The target was bacterial signal peptidase I.

Target sequence: MLFFYLVIYLFIGFCRYKVFKKAGREDAWAGFVPVYNAIVLSQIIKKPSWFFILFYVPFVFYYAYFVTGDKLGKGFGKGENSTVWGVIGLLTGLFVNMIAHAFGSDQFDSSAVPDETA

Starting antibody Fv, numbered sequentially along each chain: VH: EVQLQQSGPELEKPGASVKISCKASGYTFTVYHMNWVKQSNGKSLEWIGNIFPATGRTSYNQKFKGRATLTVDKSSSTAYMQLKSLTSEDSAVYYCARTNNQYQGMDYWGQGTTLTVSS VL: DIQMTQSPASLSASVGETVTITCRASKNVYYYLAWYQQKQGKSPQLLVYNTANLLEGVPSRFSGSGSGTQFSLKINSLQPEDFGSYYCQHNYNNLYTFGGGTKLEIK

Predicted complex (target, then binder):
């Protein structure tokens, strides 16, 4: 049981690593580091660094997963379909999103992620 | 180490075209936007535009749209800026500069290419 | 379009003085403001990003502040190597506009 969880964690960590590399992060190894991977992800989607806290707040984490899925979708060129990726993020906790973006052929363009206005 | 090496000085006549190159090394060329910036009289800086090498997507300053063309050659990690219909006002130093995605600023610059347009 | 007005255009100061350069945007650019230093004969170099964050290797005597439409760069205890030109630049909405520049000269 513990071995199975470790394998799954390492796999999704590798997917996060690939996504962070595509986003031009020099600290892409953060994909394997608990909590820190959420901080890096918040930066990639152009949210304040404290945004990562929302992933750990009951009910609010649904919002955080949706927003992250949507903004990652925009960065990976999904355009108007990014809302679908927001729903996928909400439903899967970004699990499907990370796999799809890690192994997909799309490139990450940070200029396609909207700037934060607040 | 990140380096942006630009092509040498250019001397052209009014009405001609020029193409300036910027060879990148020391980083993954395709994941960072490449900008082009004009500096007139050693003072004012003007953003010309940028290109995302992975897709070839370009954005231009309205002032240069139609006259400037940005391209890349991914196999040689080289960005190009072509400027058409030159006038004496195009005499300036031209820089390539990489946008850092984390900083949203131009963290590495080329050495500059001097363009002189004279009749 | 967002215009950047930088002041003063030139400034004379002695080593050890503290100087402040200001930059005004015609529209709200939030915190998307960078500062560059250009020494004579050299390419510009990024000093500050996102209003107040110093790039690695930039001395702590530099500090940026501001928000929205008004921004400043402060240099404490000027050193001989700090003389040159300084530019602000917004990058809001993937548009890039530079200020007119400030030439900092030794008195």
């Amino acid at each position: 049981m513990l071995f199975f969880y470790l394998v799954i964690y390492l796999f999704i960590g590798f997917c996060r690593y690939k996504v962070f590399k595509k986003a031009g992060r020099e600290d892409a190894w953060a994909g394997f580091v608990p909590v820190y991977n959420a901080i890096v992800l918040s930066q990639i989607i152009k949210k304040p660094s404290w945004f990562f806290i929302l992933f750990y707040v009951p009910f609010v984490f649904y919002y955080a997963y949706f927003v992250t899925g949507d903004k990652l979708g925009k960065g990976f060129g999904k355009g108007e379909n990014s809302t679908v990726w927001g729903v996928i993020g909400l439903l899967t906790g970004l699990f499907v999103n990370m796999i799809a973006h890690a192994f997909g052929s799309d490139q990450f363009d940070s200029s396609a992620v909207p700037d934060e206005t607040a | 180490e990140v380096q942006l090496q630009q092509s040498g000085p250019e001397l052209e006549k009014p009405g001609a075209s020029v193409k300036i190159s910027c060879k990148a090394s020391g980083y993954t060329f395709t994941v960072y936007h490449m900008n082009w910036v004009k500096q007139s009289n050693g003072k004012s800086l003007e953003w010309i535009g940028n290109i995302f090498p992975a897709t070839g997507r370009t954005s231009y300053n309205q002032k240069f749209k139609g006259r400037a063309t940005l391209t890349v050659d991914k196999s040689s990690s080289t960005a190009y800026m072509q400027l058409k219909s030159l006038t004496s006002e195009d005499s300036a130093v031209y820089y390539c500069a990489r946008t850092n995605n984390q900083y949203q600023g131009m963290d590495y610059w080329g050495q500059g290419t001097t363009l002189t347009v004279s009749s | 379009d967002i215009q950047m007005t930088q002041s003063p255009a030139s400034l004379s100061a002695s080593v050890g003085e503290t100087v402040t350069i200001t930059c005004r945007a015609s529209k709200n650019v939030y915190y998307y403001l960078a500062w560059y230093q250009q020494k004579q004969g050299k390419s510009p170099q990024l000093l500050v990003y996102n209003t107040a964050n110093l790039l690695e290797g930039v001395p702590s005597r530099f500090s940026g502040s501001g928000s929205g439409t008004q921004f400043s760069l402060k240099i404490n205890s000027l050193q001989p190597e700090d003389f040159g030109s300084y530019y602000c630049q917004h990058n809001y909405n993937n548009l890039y506009t530079f200020g007119g520049g400030t030439k900092l000269e030794i008195k």

All structures and effects on binding described here are a model's predictions, plausible guesses rather than measurements.

The first variant changed Q to E at heavy-chain position 104 and N to R at light-chain position 91, and the modelled interaction got stronger. N91 had only grazed target D115, whereas R91 formed a salt bridge with it, and light-chain N93 gained a hydrogen bond to the D115 backbone. These gains probably outweighed the charge repulsion of R91 near target K46 and E104 near D115. This variant became the parent.

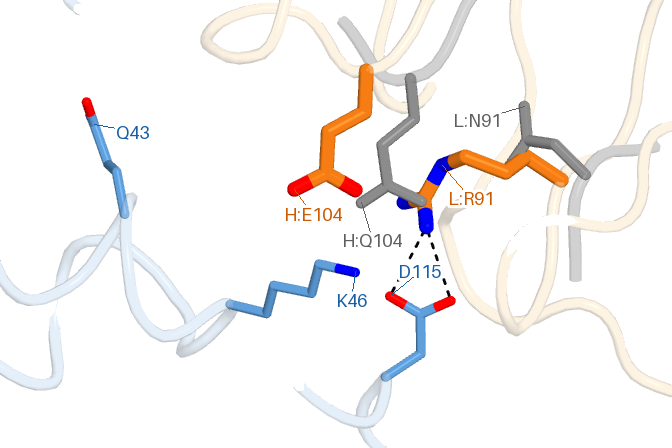
Heavy-chain Q to E at 104 and light-chain N to R at 91 (old side chains gray, new orange), with target Q43, K46 and D115 (blue). Throughout, dashed lines are the polar contacts of just the one model drawn; the description keeps to bonds found in a majority of the models.

Changing light-chain Y to I at position 30, with R back to N at 91, lowered predicted affinity. I30 kept the tyrosine's contacts with target T117 and A118 and added E116. However, the salt bridge and the recently gained N93 hydrogen bond disappeared, suggesting that gripping D115 mattered more.

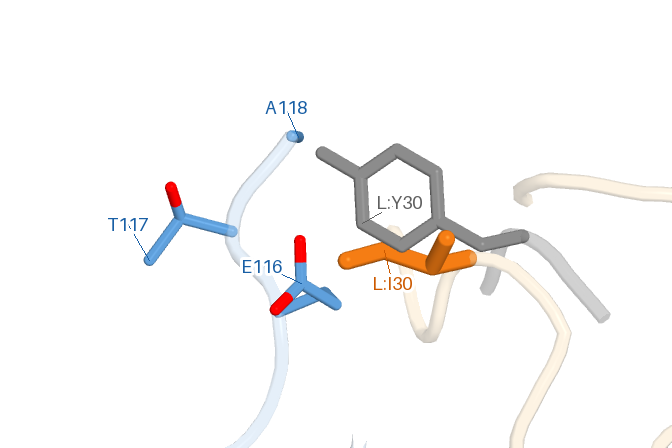
Light-chain Y to I at 30, with target E116, T117 and A118.

Heavy-chain Y to A at position 32, together with F to E at 52, was predicted to be very harmful. The complex could no longer be modelled reliably. In the parent, Y32 hydrogen-bonded to the backbone of target G24, while F52 lay against F108 and D109. Alanine cannot make that side-chain bond, and glutamate might be repelled by D109.

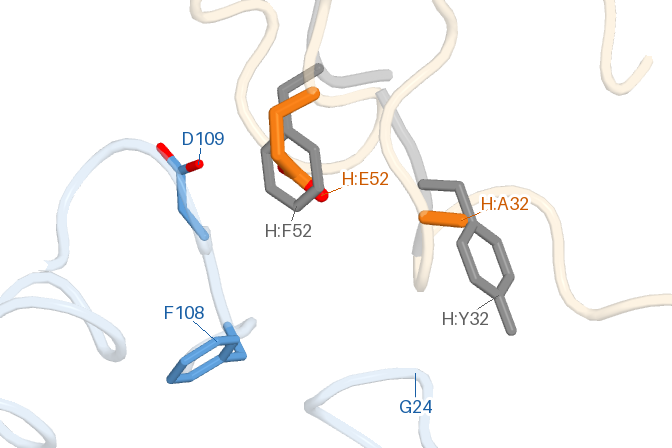
Heavy-chain Y to A at 32 and F to E at 52, with target G24, F108 and D109.

With Q to N at heavy-chain position 102 and N to Y at light-chain position 94, the modelled interface deteriorated. N102 added a hydrogen bond to its existing neighbor, target R25. Y94 kept the asparagine's contact with S111 and hydrogen-bonded to K46 and the backbones of S110 and V113. These richer contacts left the decline unexplained.

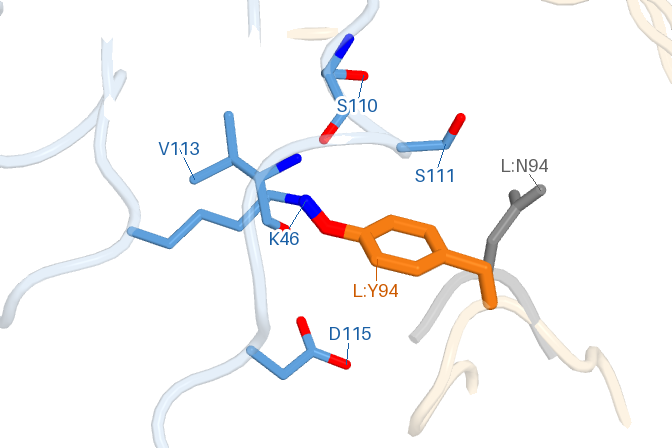
Light-chain N to Y at 94, with target K46, S110, S111 and V113.

The next variant changed F to Y at heavy-chain position 52 and Y to L at light-chain position 92. Predicted affinity was much lower. Y52 retained the phenylalanine's contacts and hydrogen-bonded to the backbone of target F108. L92 still touched target D115, but neighboring N93 lost its hydrogen bond to that residue's backbone, a possible contributor to the drop.

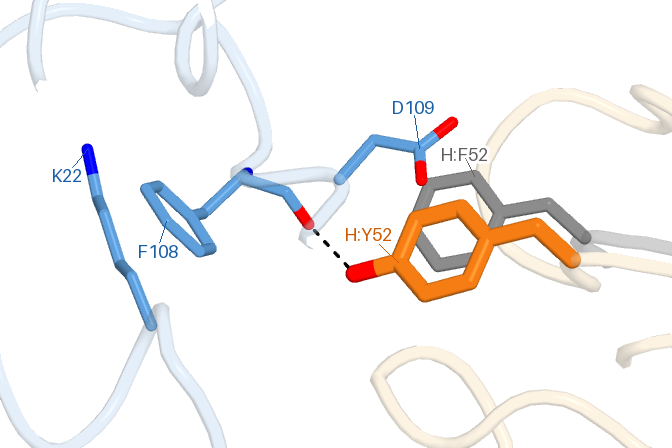
Heavy-chain F to Y at 52, with target F108 and D109.

Light-chain Y to T at position 30 and Y to W at 96 were together predicted to strengthen binding. The smaller T30 rested against target E116 instead of T117 and A118, while neither residue at 96 made a lasting target contact. Light-chain Y32 lost its hydrogen bond to the E116 backbone, but heavy-chain F52 reached target Q107 and Q102 hydrogen-bonded to the E26 backbone. The benefit may therefore have been indirect. This variant became the parent, carrying both changes forward with E104 and R91.

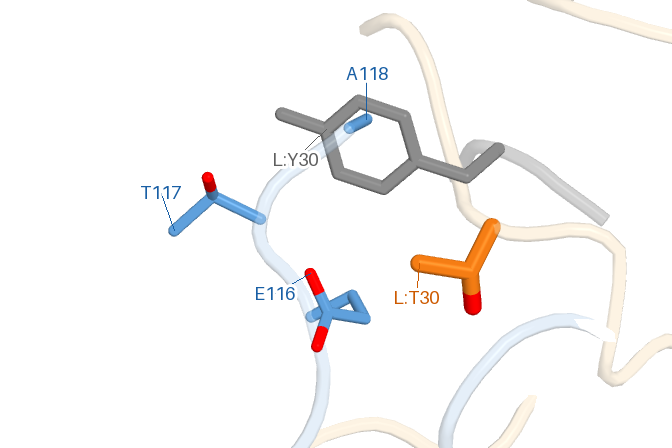
Light-chain Y to T at 30, with target E116, T117 and A118.

Changing Y to R at heavy-chain position 32 and Y to W at light-chain position 32 weakened the modelled interaction. R32 kept the hydrogen bond to target G24 and formed a salt bridge with E26, but lost the ring's snug contact. The light-chain tyrosine had by now been lying against target K46 and hydrogen-bonding to its backbone. Tryptophan, which lacks the hydroxyl, did neither.

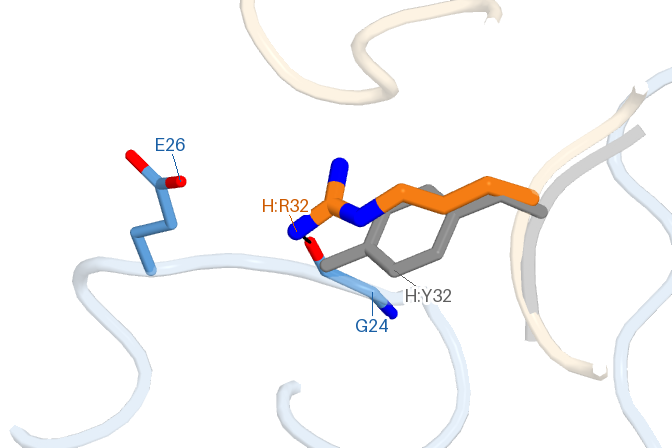
Heavy-chain Y to R at 32, with target G24 and E26.

Predicted affinity fell when light-chain T changed to K at position 30 and N to R at 93. K30 extended beyond target E116 to A118 and the T117 backbone. R93 kept a main-chain hydrogen bond to D115 but lost the asparagine's bond to the D115 backbone, and light-chain Y92 drew away. Added positive charge near these acidic residues apparently could not replace a close fit.

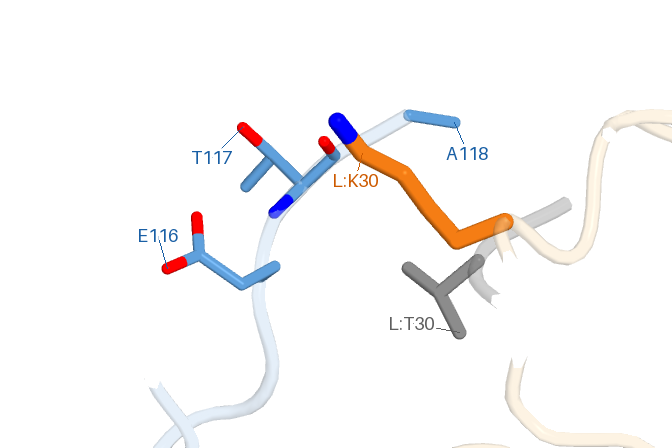
Light-chain T to K at 30, with target E116, T117 and A118.

The pairing of A to M at heavy-chain position 54 with Y to Q at light-chain position 92 was predicted to be harmful. Methionine, like alanine, simply touched target Q107. Q92 only brushed D115, and N93 again lost its hydrogen bond to the D115 backbone. As leucine had had the same side effect, the Y92 ring may have helped position this target segment.

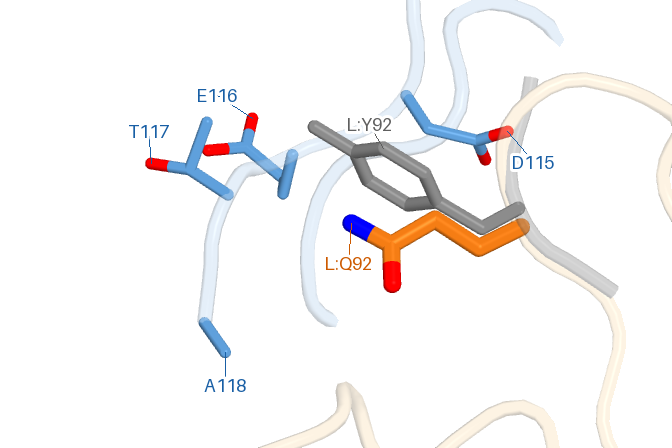
Light-chain Y to Q at 92, with target D115 and E116.

Heavy-chain N to I at position 101 and E to R at 104 were predicted to weaken binding severely. No dependable bound arrangement emerged. N101 had hydrogen-bonded to the backbone of target A23, which an isoleucine side chain cannot do. E104 had sat at the fringe of target Q43 and K46, where arginine might be repelled by the lysine.

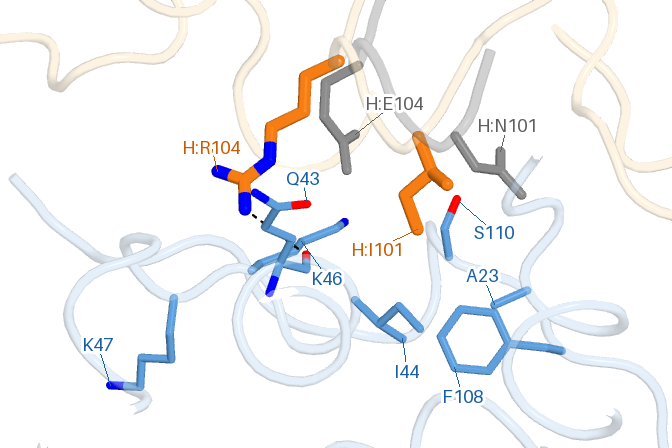
Heavy-chain N to I at 101 and E to R at 104, with target A23, Q43 and K46.

When heavy-chain R changed to Y at position 57 and N to H at 101, the modelled interface deteriorated sharply. The uncharged Y57 could not maintain arginine's salt bridge with target D109. H101, although polar, left A23 and settled against S110. Either loss could have contributed.

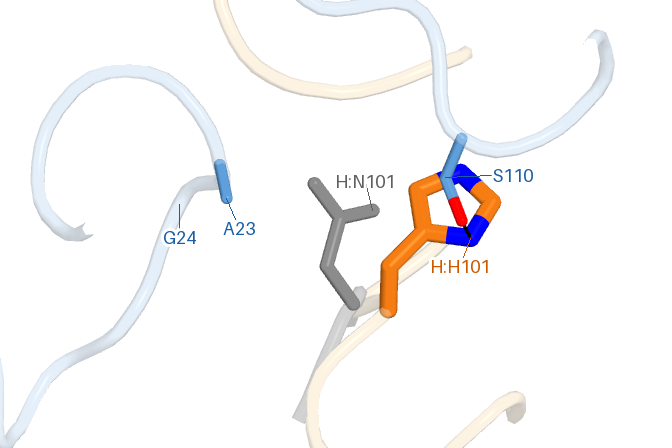
Heavy-chain N to H at 101, with target A23 and S110.

Another variant changed heavy-chain Q to E at position 102 and Y to A at 103, giving lower predicted affinity. E102 stayed against target R25 but lost the hydrogen bond to the E26 backbone and brought negative charge near D27. A neutral amide, able to donate hydrogen bonds, probably suited this spot better. A103 gave up only a marginal contact with E26.

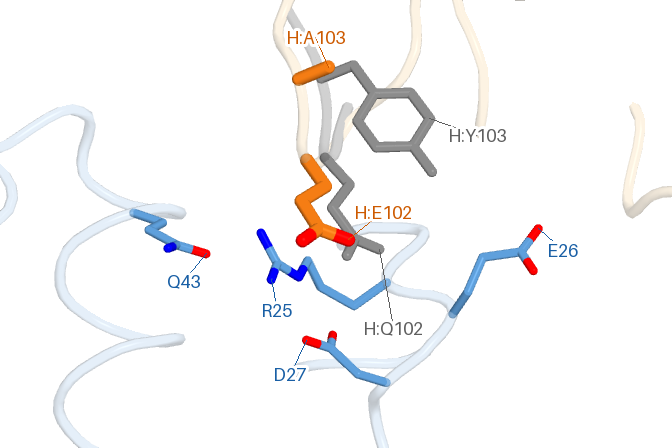
Heavy-chain Q to E at 102 and Y to A at 103, with target R25, E26 and D27.

The modelled interaction got weaker with F to H at heavy-chain position 52 and R to I at light-chain position 91. H52 hydrogen-bonded to the backbone of target F108 but no longer nestled against F108 or Q107, and heavy-chain H33 lost its hydrogen bond to S111. I91 removed both the repulsion with target K46 and the D115 salt bridge, apparently a poor trade.

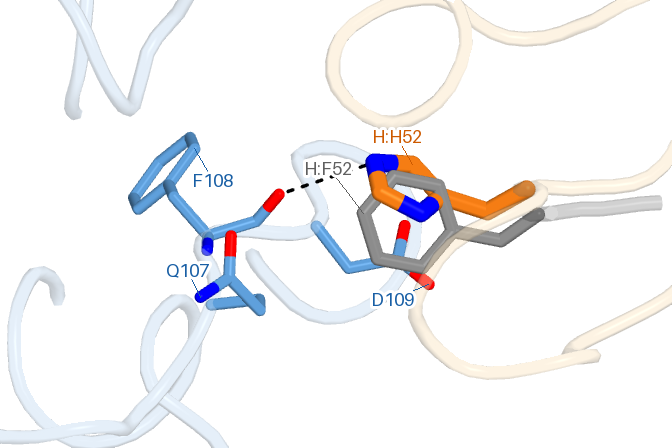
Heavy-chain F to H at 52, with target Q107, F108 and D109.

Light-chain Y to N at position 32, combined with N to Y at 93, made predicted affinity far lower. N32 lost hold of target K46, perhaps being too short. Y93 lay against D115 and kept its main-chain hydrogen bond but, like arginine earlier, lost the bond to the D115 backbone and the neighboring Y92 contact.

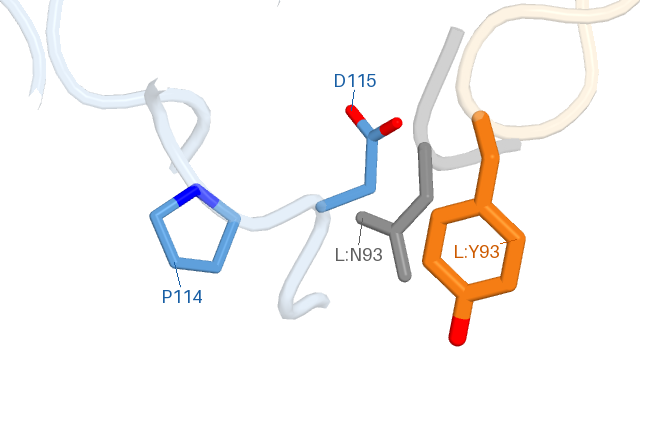
Light-chain N to Y at 93, with target P114 and D115.

Changing heavy-chain V to E at position 31 and N to L at 101 was predicted to do great harm. V31 had skimmed target K21, K22 and G24, yet E31 found no stable partner among them. L101 touched A23 and S110 without the backbone hydrogen bond, and heavy-chain H33 lost its bond to S111. Every replacement of N101 had accompanied a large decline, implicating this position, though none was tested alone.

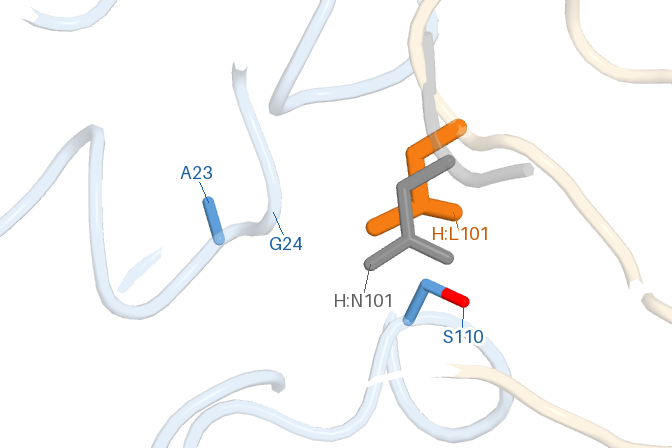
Heavy-chain N to L at 101, with target A23, G24 and S110.

R to H at heavy-chain position 57, with Y to K at light-chain position 32, was predicted to weaken binding. Histidine, shorter and mostly uncharged, lost the salt bridge to target D109. K32 abandoned K46, possibly through repulsion, and came only loosely near D115.

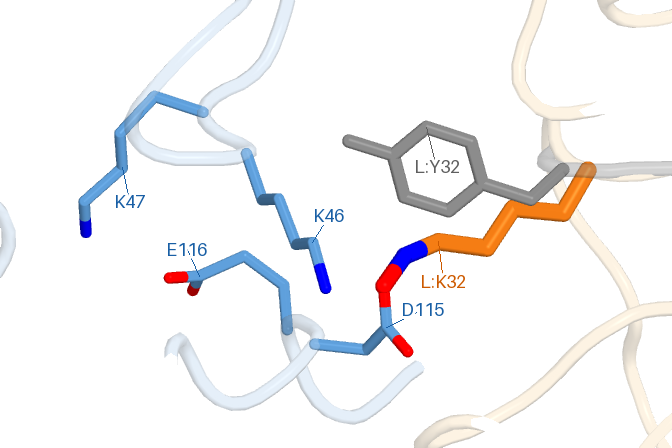
Heavy-chain context aside, light-chain Y to K at 32 is shown with target K46 and D115.

The best design was thus the sixth variant, which carried heavy-chain Q to E at 104 and light-chain Y to T at 30, N to R at 91 and Y to W at 96. Its interface was modelled with confidence, and its predicted affinity was far higher than that of the starting antibody.

Final sequence: VH: EVQLQQSGPELEKPGASVKISCKASGYTFTVYHMNWVKQSNGKSLEWIGNIFPATGRTSYNQKFKGRATLTVDKSSSTAYMQLKSLTSEDSAVYYCARTNNQYEGMDYWGQGTTLTVSS VL: DIQMTQSPASLSASVGETVTITCRASKNVTYYLAWYQQKQGKSPQLLVYNTANLLEGVPSRFSGSGSGTQFSLKINSLQPEDFGSYYCQHRYNNLWTFGGGTKLEIK

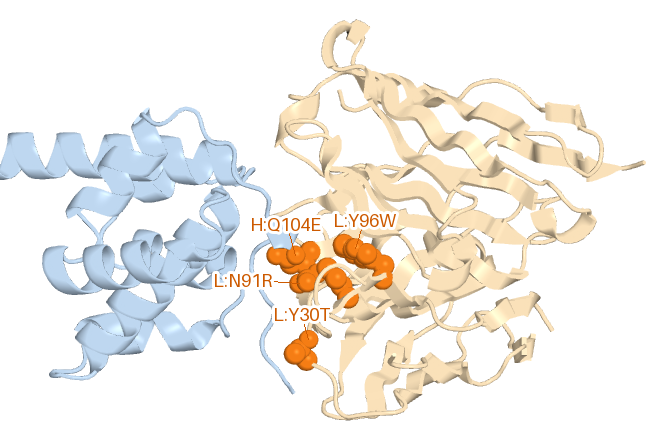
The final complex, with the target pale blue, the antibody pale orange and the changed side chains as orange spheres.

Because changes came in pairs, individual preferences remained inferences. The predictions favored arginines opposite the target's aspartates: heavy-chain R57 at D109 and light-chain R91 at D115. They favored neutral amides against exposed target backbone, with heavy-chain N101 at A23, heavy-chain Q102 at E26 and light-chain N93 at D115. Aromatic rings supplied much of the rest: heavy-chain Y32 at G24, H33 at D109 and S111, and F52 along Q107 to D109, plus light-chain Y32 at K46 and Y92 at D115. Light-chain T30 and W96 were favored as a pair.

The predictions argued against replacing those arginines, amides or rings, above all heavy-chain N101, and against placing negative charge beside target D27 or D109. Extra contacts from longer or bulkier side chains were no guarantee of higher predicted affinity.